The starting design is an antibody Fv set against a Rha family transcriptional regulator from Betaproteobacteria, with both its heavy chain (HC) and light chain (LC) touching the target. The structures and binding effects described here are computed predictions, not measurements.

Target sequence: MSKQSLLKAVDLAGGQAPLARAIAAIVPGSKVSQPLIWGWINSAKFEVPPPEMVIPIAEVLNYRMTPHELRPDLYPNPTDALPAHVANHRQHEAA

Starting design: VH: EVQLVQSGAEVKKPGASVKVSCKASGYDFTDSHMHWVRQAPGQGLEWMGRIIPYNGETNYAQKFQGRVTMTRDTSISTAYMELSRLRSDDTAVYYCARGTLTYWGQGTLVTVSS VL: QSVLTQPPSVSEAPRQRVTISCSGSSSNIGRYSVHWYQQLPGKAPKLLIYYDNRRPAGVSDRFSGSKSGTSASLAISGLQSEDEADYYCAAEDDKDDAWVFGGGTKLTVL

Predicted complex (target, then binder):
Amino acid sequence: MSKQSLLKAVDLAGGQAPLARAIAAIVPGSKVSQPLIWGWINSAKFEVPPPEMVIPIAEVLNYRMTPHELRPDLYPNPTDALPAHVANHRQHEAA
Amino acid sequence: EVQLVQSGAEVKKPGASVKVSCKASGYDFTDSHMHWVRQAPGQGLEWMGRIIPYNGETNYAQKFQGRVTMTRDTSISTAYMELSRLRSDDTAVYYCARGTLTYWGQGTLVTVSS
Amino acid sequence: QSVLTQPPSVSEAPRQRVTISCSGSSSNIGRYSVHWYQQLPGKAPKLLIYYDNRRPAGVSDRFSGSKSGTSASLAISGLQSEDEADYYCAAEDDKDDAWVFGGGTKLTVL
């Protein structure tokens, strides 16, 4: 399941380069190093995003993948960590 | 099934412009980037640029800056590529390709001759 | 003027194995996944291998991909006459968020 999340995120972002660049633009280098971003995107061993990257990835994808979809073990409810307007829209659609 | 269906072949004179369409079906058009790639007769593949259908943002290969315009109409799930000031070495098959170049249109032959 | 370097042609006998190389740099293959495309005469390119070594549904396990450093290889085992095609490698490149291709390799099955 973990490699599927990476492949879906990359497809939604339009490639590995644009995904990595979008994450780097919103996450300070002091908090998440560029080698860590590249390591996750290119590594078979990092099949799911690290905990500290889940919210940034969801944000750069405009929540086309939610924190729940990326890491259900960390965000067990479908609307966990969503902005209010996104959570409200998702609740109405999920019925 | 994902399908990308392109507009028909075109014959143009040097100095003219061409606009090729690519209609997408089988997925949410706004979920993936759309790329344009061309292939001159007997030659290899050449990436021209891409558009993000979600917001219309584009990124063009430097070779085509100033001559190419990529647009989309999300209401009909269609991407467009317009190439202006055509010259004979623009004769090629033009392809649209989705996402990480996973699905390709059938190609559109553009012939530029005087 | 391809950014990625492929041999222009390779040939091998039926039922044998062939490899097609793809050489790049740290700004492309060294950082991003390699994808391989098969182009039959007169047809659009078709995805063959993506993300270095993954086969999409419907692609024979006679095709495999690998990557080491800034180089990648496509291997085709059990060669058949229908494998005669042009083969392209592709990757993303840091320069202008572009996609780059190899020049293509024509495979002949003798």

Numbering is sequential along each chain, and residues without an HC or LC label belong to the target. The HC pairs its D31 with target R64 and its R98 with target D11, while HC H33 lies against A13 and G14. LC Y32, S33 and E92 gather around target Q16, and LC D97 forms a salt bridge with R21. Each candidate is compared with the parent sequence, the best design so far.

## Candidate 1

The swaps are HC Y54S, LC Y32L and LC Y51R. HC Y54 rests on target N62 and R64, LC Y32 on Q16, A17 and W38, and LC Y51 on L7 and V10. Predicted affinity falls sharply, and no reliable pose emerges. Losing these broad aromatic surfaces together may leave too little packing.

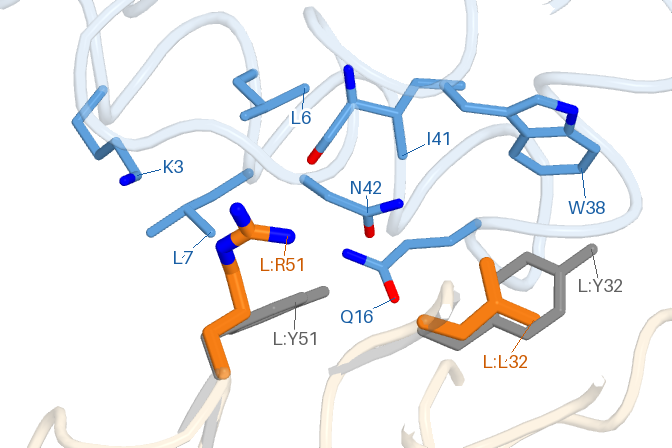
LC Y51R and Y32L overlaid on the parent's pose near target L7, Q16 and W38, with old side chains gray, new ones orange and target residues blue. These views use one predicted model apiece and draw its polar contacts as dashes; the text goes by what most predictions agree on, which may be fewer bonds.

## Candidate 2

LC Y32F removes the hydroxyl from the ring beside target Q16 and W38. LC D94N and D97G change acids that graze and pair with target R21, respectively. The result is a steep fall in predicted affinity, with the pose uncertain. Stripping negative charge from around the arginine is a plausible cause.

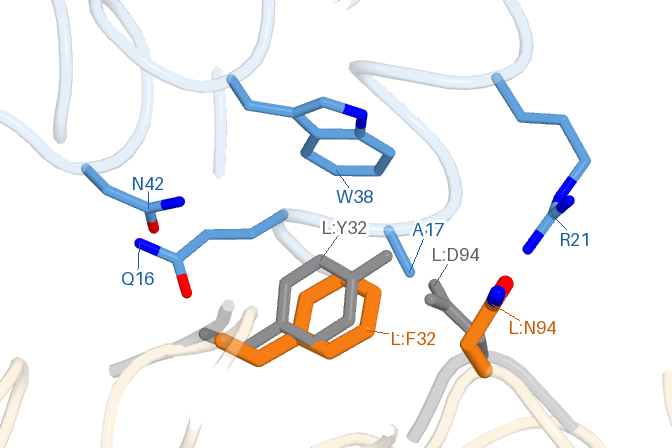
LC Y32F and D94N on the parent's pose, near target Q16, R21 and W38.

## Candidate 3

HC T30I changes a residue that brushes target R64. HC H33A removes a ring that contacts A13 and G14 and hydrogen-bonds to the A13 backbone. Predicted affinity rises, and this becomes the parent sequence.

HC I30 packs against R64, and HC A33 makes a backbone-to-backbone hydrogen bond with D11. HC H35, R50 and Y54 gain contact with G14, P18 and L61, respectively, although LC Y51 loses V10. The small alanine may let the HC settle closer, but the isoleucine could share the credit.

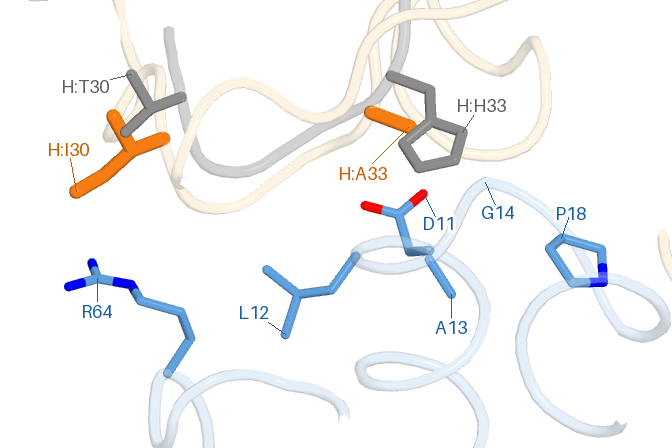
HC H33A and T30I with target D11, A13, G14 and R64.

## Candidate 4

HC A33R replaces the alanine bonded to target D11, while LC Y32F and Y51W alter rings lying on Q16 and A17, and on L7. Predicted affinity drops a long way, and the binder cannot be placed with confidence. Arginine and tryptophan may be too bulky here.

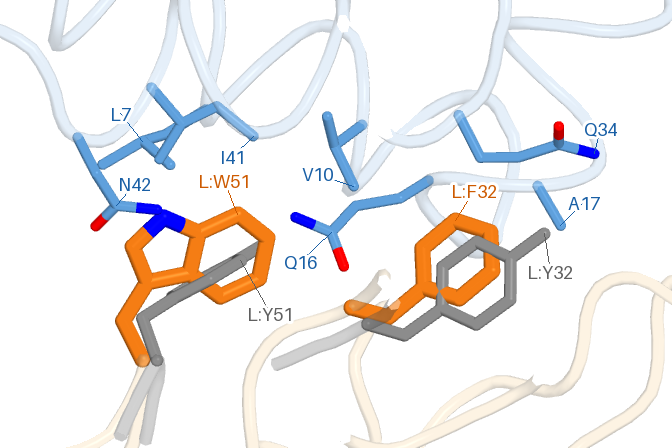
LC Y51W and Y32F on the parent's pose, near target L7, Q16 and A17.

## Candidate 5

HC A33L enlarges the same alanine next to target D11, and HC R50T shortens the side chain lying on P18. A large fall in predicted affinity follows, without a dependable pose. Crowding at HC 33 would fit both this and the preceding candidate.

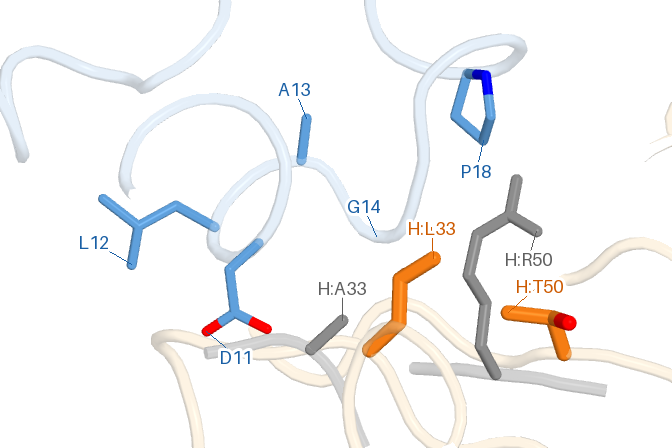
HC A33L and R50T near target D11, G14 and P18.

## Candidate 6

HC G99Y adds a ring where glycine skims target D11 and G14. LC D94K reverses a charge that, in this parent, pairs with R21. Predicted affinity falls heavily, leaving the pose unresolved. The ring may lack room, and lysine would be expected to repel arginine.

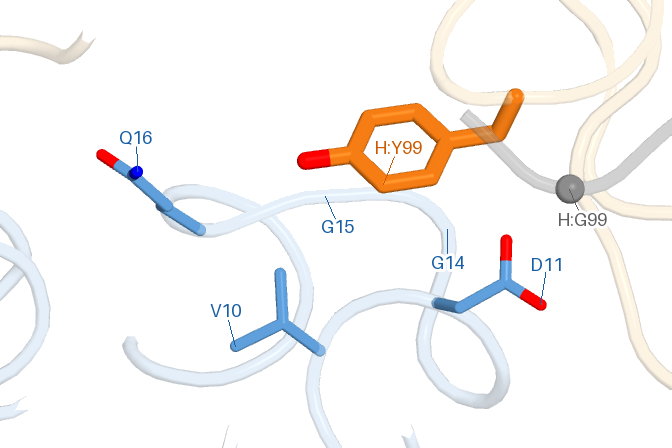
HC G99Y beside target D11 and G14.

## Candidate 7

This candidate combines HC D31G, HC Y54R and LC D94G. HC D31 touches target L12 and pairs with R64; HC Y54 covers L61, N62 and R64 and bonds to the V60 backbone; LC D94 pairs with R21. Predicted affinity plunges, and no convincing pose appears. Removing acids while adding positive charge probably suits these target arginines poorly.

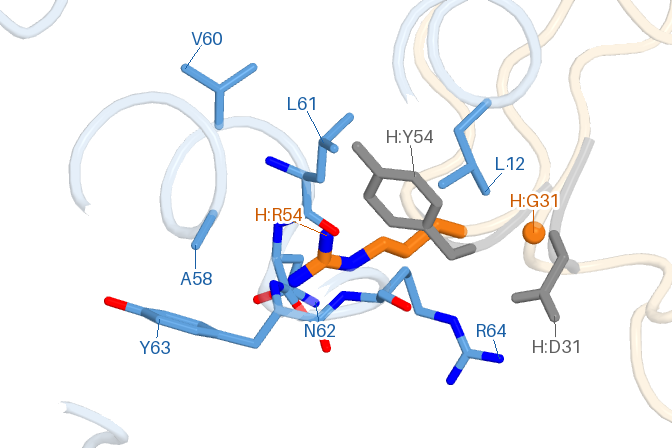
HC Y54R and D31G on the parent's pose, near target L12, N62 and R64.

## Candidate 8

HC D31L replaces the acid by target L12 and R64, HC H35K the ring on G14, and HC G99Y the glycine near D11 and G14. Again predicted affinity falls far, with no trustworthy pose. G99Y, shared with candidate 6, is a suspect.

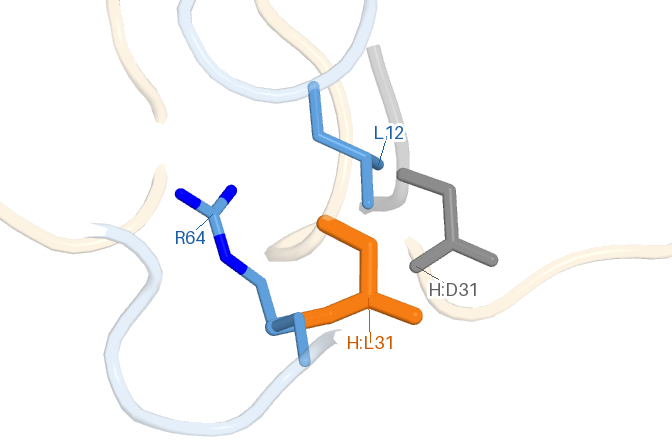
HC D31L with target L12 and R64.

## Candidate 9

HC D31E lengthens the acid paired with target R64, and LC Y32N removes the ring on Q16 and A17. LC E92Y replaces a glutamate that lies on G15 and Q16 and hydrogen-bonds to the Q16 and A17 backbone. The fall in predicted affinity is large and the pose uncertain. Backbone amides at a helix's start welcome a carboxylate, which tyrosine probably cannot mimic.

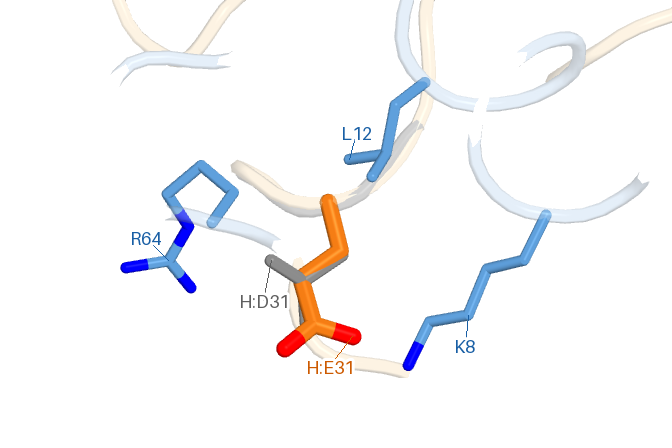
HC D31E on the parent's pose, near target L12 and R64.

## Candidate 10

HC R50D changes the arginine on target P18, LC S33K the serine hydrogen-bonded to Q16, and LC R54Y an arginine near the like-charged K3. Predicted affinity falls, though less drastically.

HC D50 only grazes G14. LC K33 keeps the backbone bond to Q16 and reaches N42, but loses serine's side-chain bond. LC Y54 and Y51 meet F46, yet the added packing apparently cannot offset the losses.

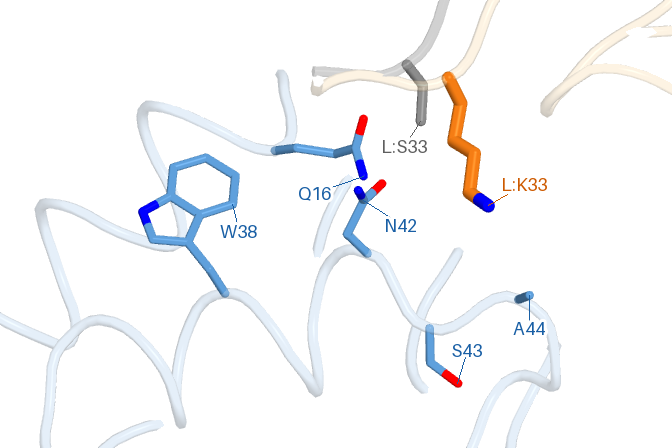
LC S33K among target Q16, W38 and N42.

## Candidate 11

HC S32T modifies a serine hydrogen-bonded to target D11, LC R31P an arginine brushing W38, and LC Y51M the ring on L7. Predicted affinity drops steeply, and the pose is unreliable. Proline might distort the loop facing Q16, but the cause remains open.

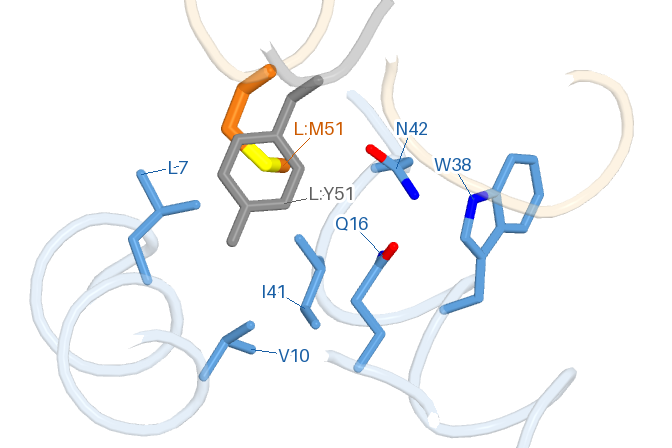
LC Y51M near target L7, V10 and Q16.

## Candidate 12

HC S32E replaces the serine bonded to target D11, HC R50S the arginine on P18, and HC T102S a threonine just touching D11. Predicted affinity holds about level, and the parent stays.

HC E32 lies against D11 despite their like charges, and neither new serine keeps a steady contact. The contacts do not explain this tolerance, but it suggests HC R50 is dispensable.

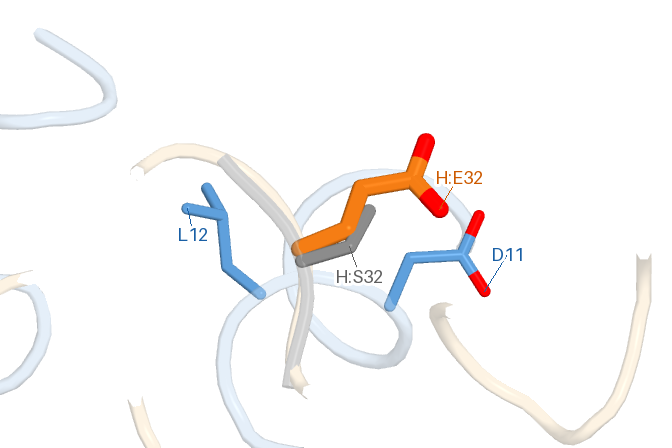
HC S32E beside target D11 and L12.

## Candidate 13

HC D31F replaces the partner of target R64, HC R98T an arginine now only grazing D11, and LC D97G an acid touching A17 and paired with R21. Predicted affinity falls markedly.

HC F31 spreads over K8, L12 and R64, HC T98 loses contact, and LC G97 scarcely reaches A17 and R21. Extra hydrophobic packing seems unable to repay the lost charge pairing.

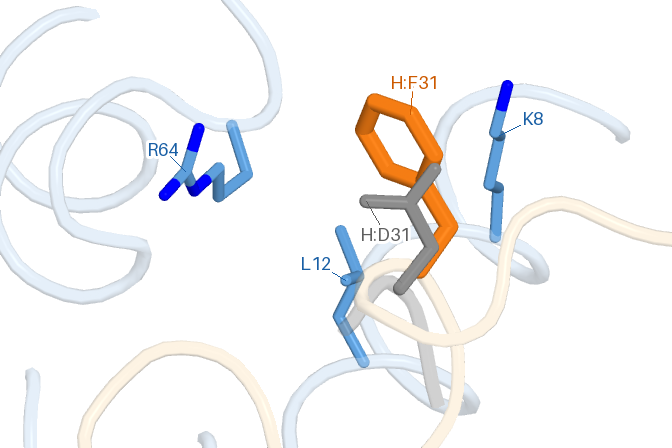
HC D31F with target K8, L12 and R64.

## Candidate 14

HC D31E extends the acid by target L12 and R64, HC I52D puts a charge where isoleucine lies on A13, and LC R31K changes the arginine brushing W38. Predicted affinity rises, making this the parent sequence.

HC E31 keeps only L12, while HC D52 takes over the salt bridge to R64. HC I30 trades its packing on R64 for a backbone hydrogen bond, HC Y54 leaves L61, and LC K31 settles on W38. The relocated acid may meet R64 at a better angle. D31E's presence here also points to the LC swaps as candidate 9's problem.

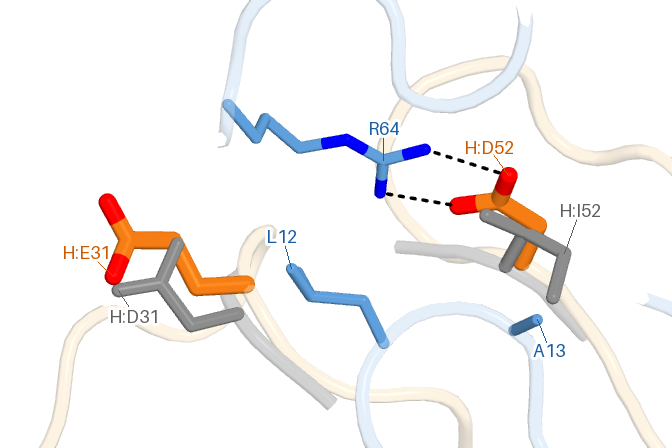
HC D31E and I52D with target L12, A13 and R64.

## Candidate 15

HC G99N enlarges the glycine near target D11 and G14, LC R54Q changes an arginine grazing A44, and LC E92D shortens the acid bonded to the Q16 and A17 backbone. Predicted affinity tumbles, with no credible pose. Aspartate may not reach that backbone, or asparagine may crowd the interface.

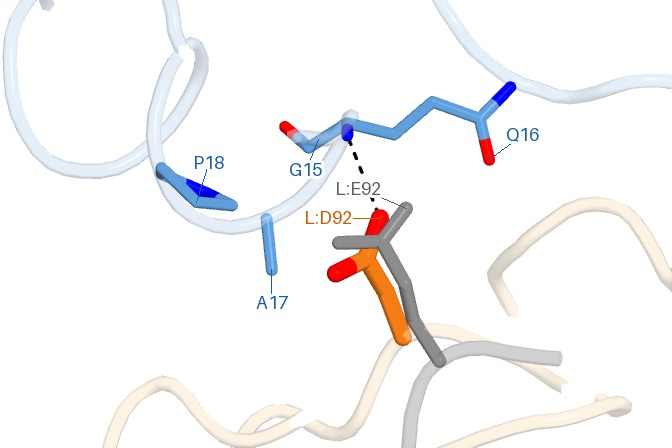
LC E92D near target G15, Q16 and A17.

## Candidate 16

HC E31M replaces the acid lying on target L12, HC S32A removes the hydroxyl bonded to D11, and LC A98E changes a residue without steady target contact. Predicted affinity rises, and these swaps are kept.

HC M31 packs on both L12 and R64, HC A32 lightly touches D11 and L12, and LC E98 stays clear of the target. HC T100 gains a hydrogen bond to D11, and LC Y51 reaches Q16. With HC D52 balancing R64, a flexible hydrophobic residue probably suits HC 31, though no candidate isolates it.

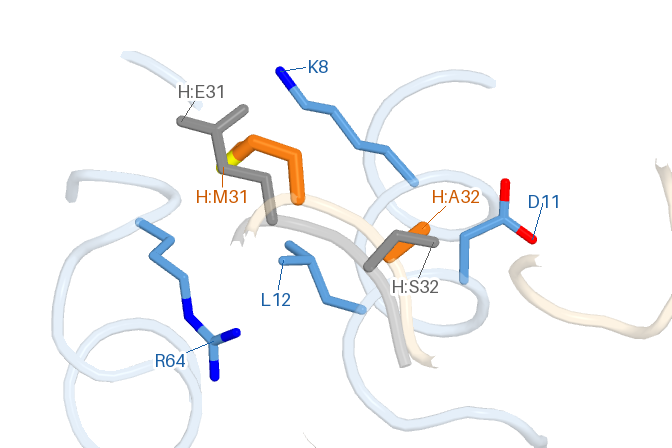
HC E31M and S32A with target D11, L12 and R64.

## What the target wants

Candidate 16 is the best overall, with a confidently modelled interface and predicted affinity far above the start. It carries HC T30I, D31M, S32A, H33A and I52D, plus LC R31K and A98E.

Final design: VH: EVQLVQSGAEVKKPGASVKVSCKASGYDFIMAAMHWVRQAPGQGLEWMGRIDPYNGETNYAQKFQGRVTMTRDTSISTAYMELSRLRSDDTAVYYCARGTLTYWGQGTLVTVSS VL: QSVLTQPPSVSEAPRQRVTISCSGSSSNIGKYSVHWYQQLPGKAPKLLIYYDNRRPAGVSDRFSGSKSGTSASLAISGLQSEDEADYYCAAEDDKDDEWVFGGGTKLTVL

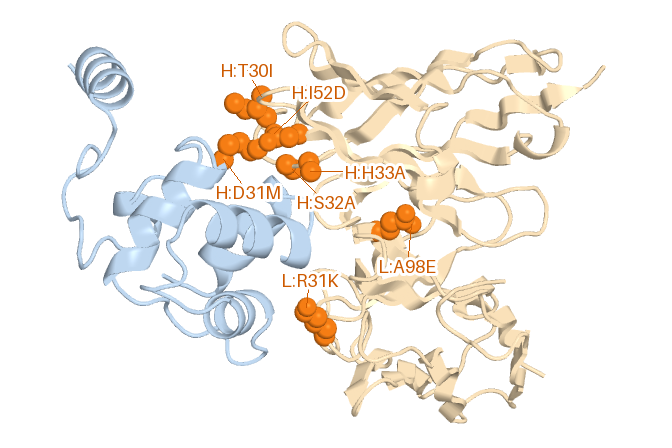
The final complex, with the target pale blue, the binder pale orange and side chains that differ from the start as orange spheres.

The predictions favor acids facing the target's arginines: HC D52 at R64, and LC D94 and D97 at R21. Target D11 is met by HC R98, HC T100 and the backbone of HC A33. Around Q16, they favor the hydroxyl of LC S33 and the full reach of LC E92.

Packing comes from HC M31 on L12 and R64, LC K31 on W38, and tyrosines at HC 54, LC 32 and LC 51 covering N62, Q16 and L7, respectively. Small residues are favored at HC 33 and HC 99, close to the target's D11 to G14 stretch.

The predictions argue against adding bulk there, replacing those tyrosines, altering LC E92 or removing the acids beside R21. Because every candidate combines swaps, these preferences are inferences from recurring patterns.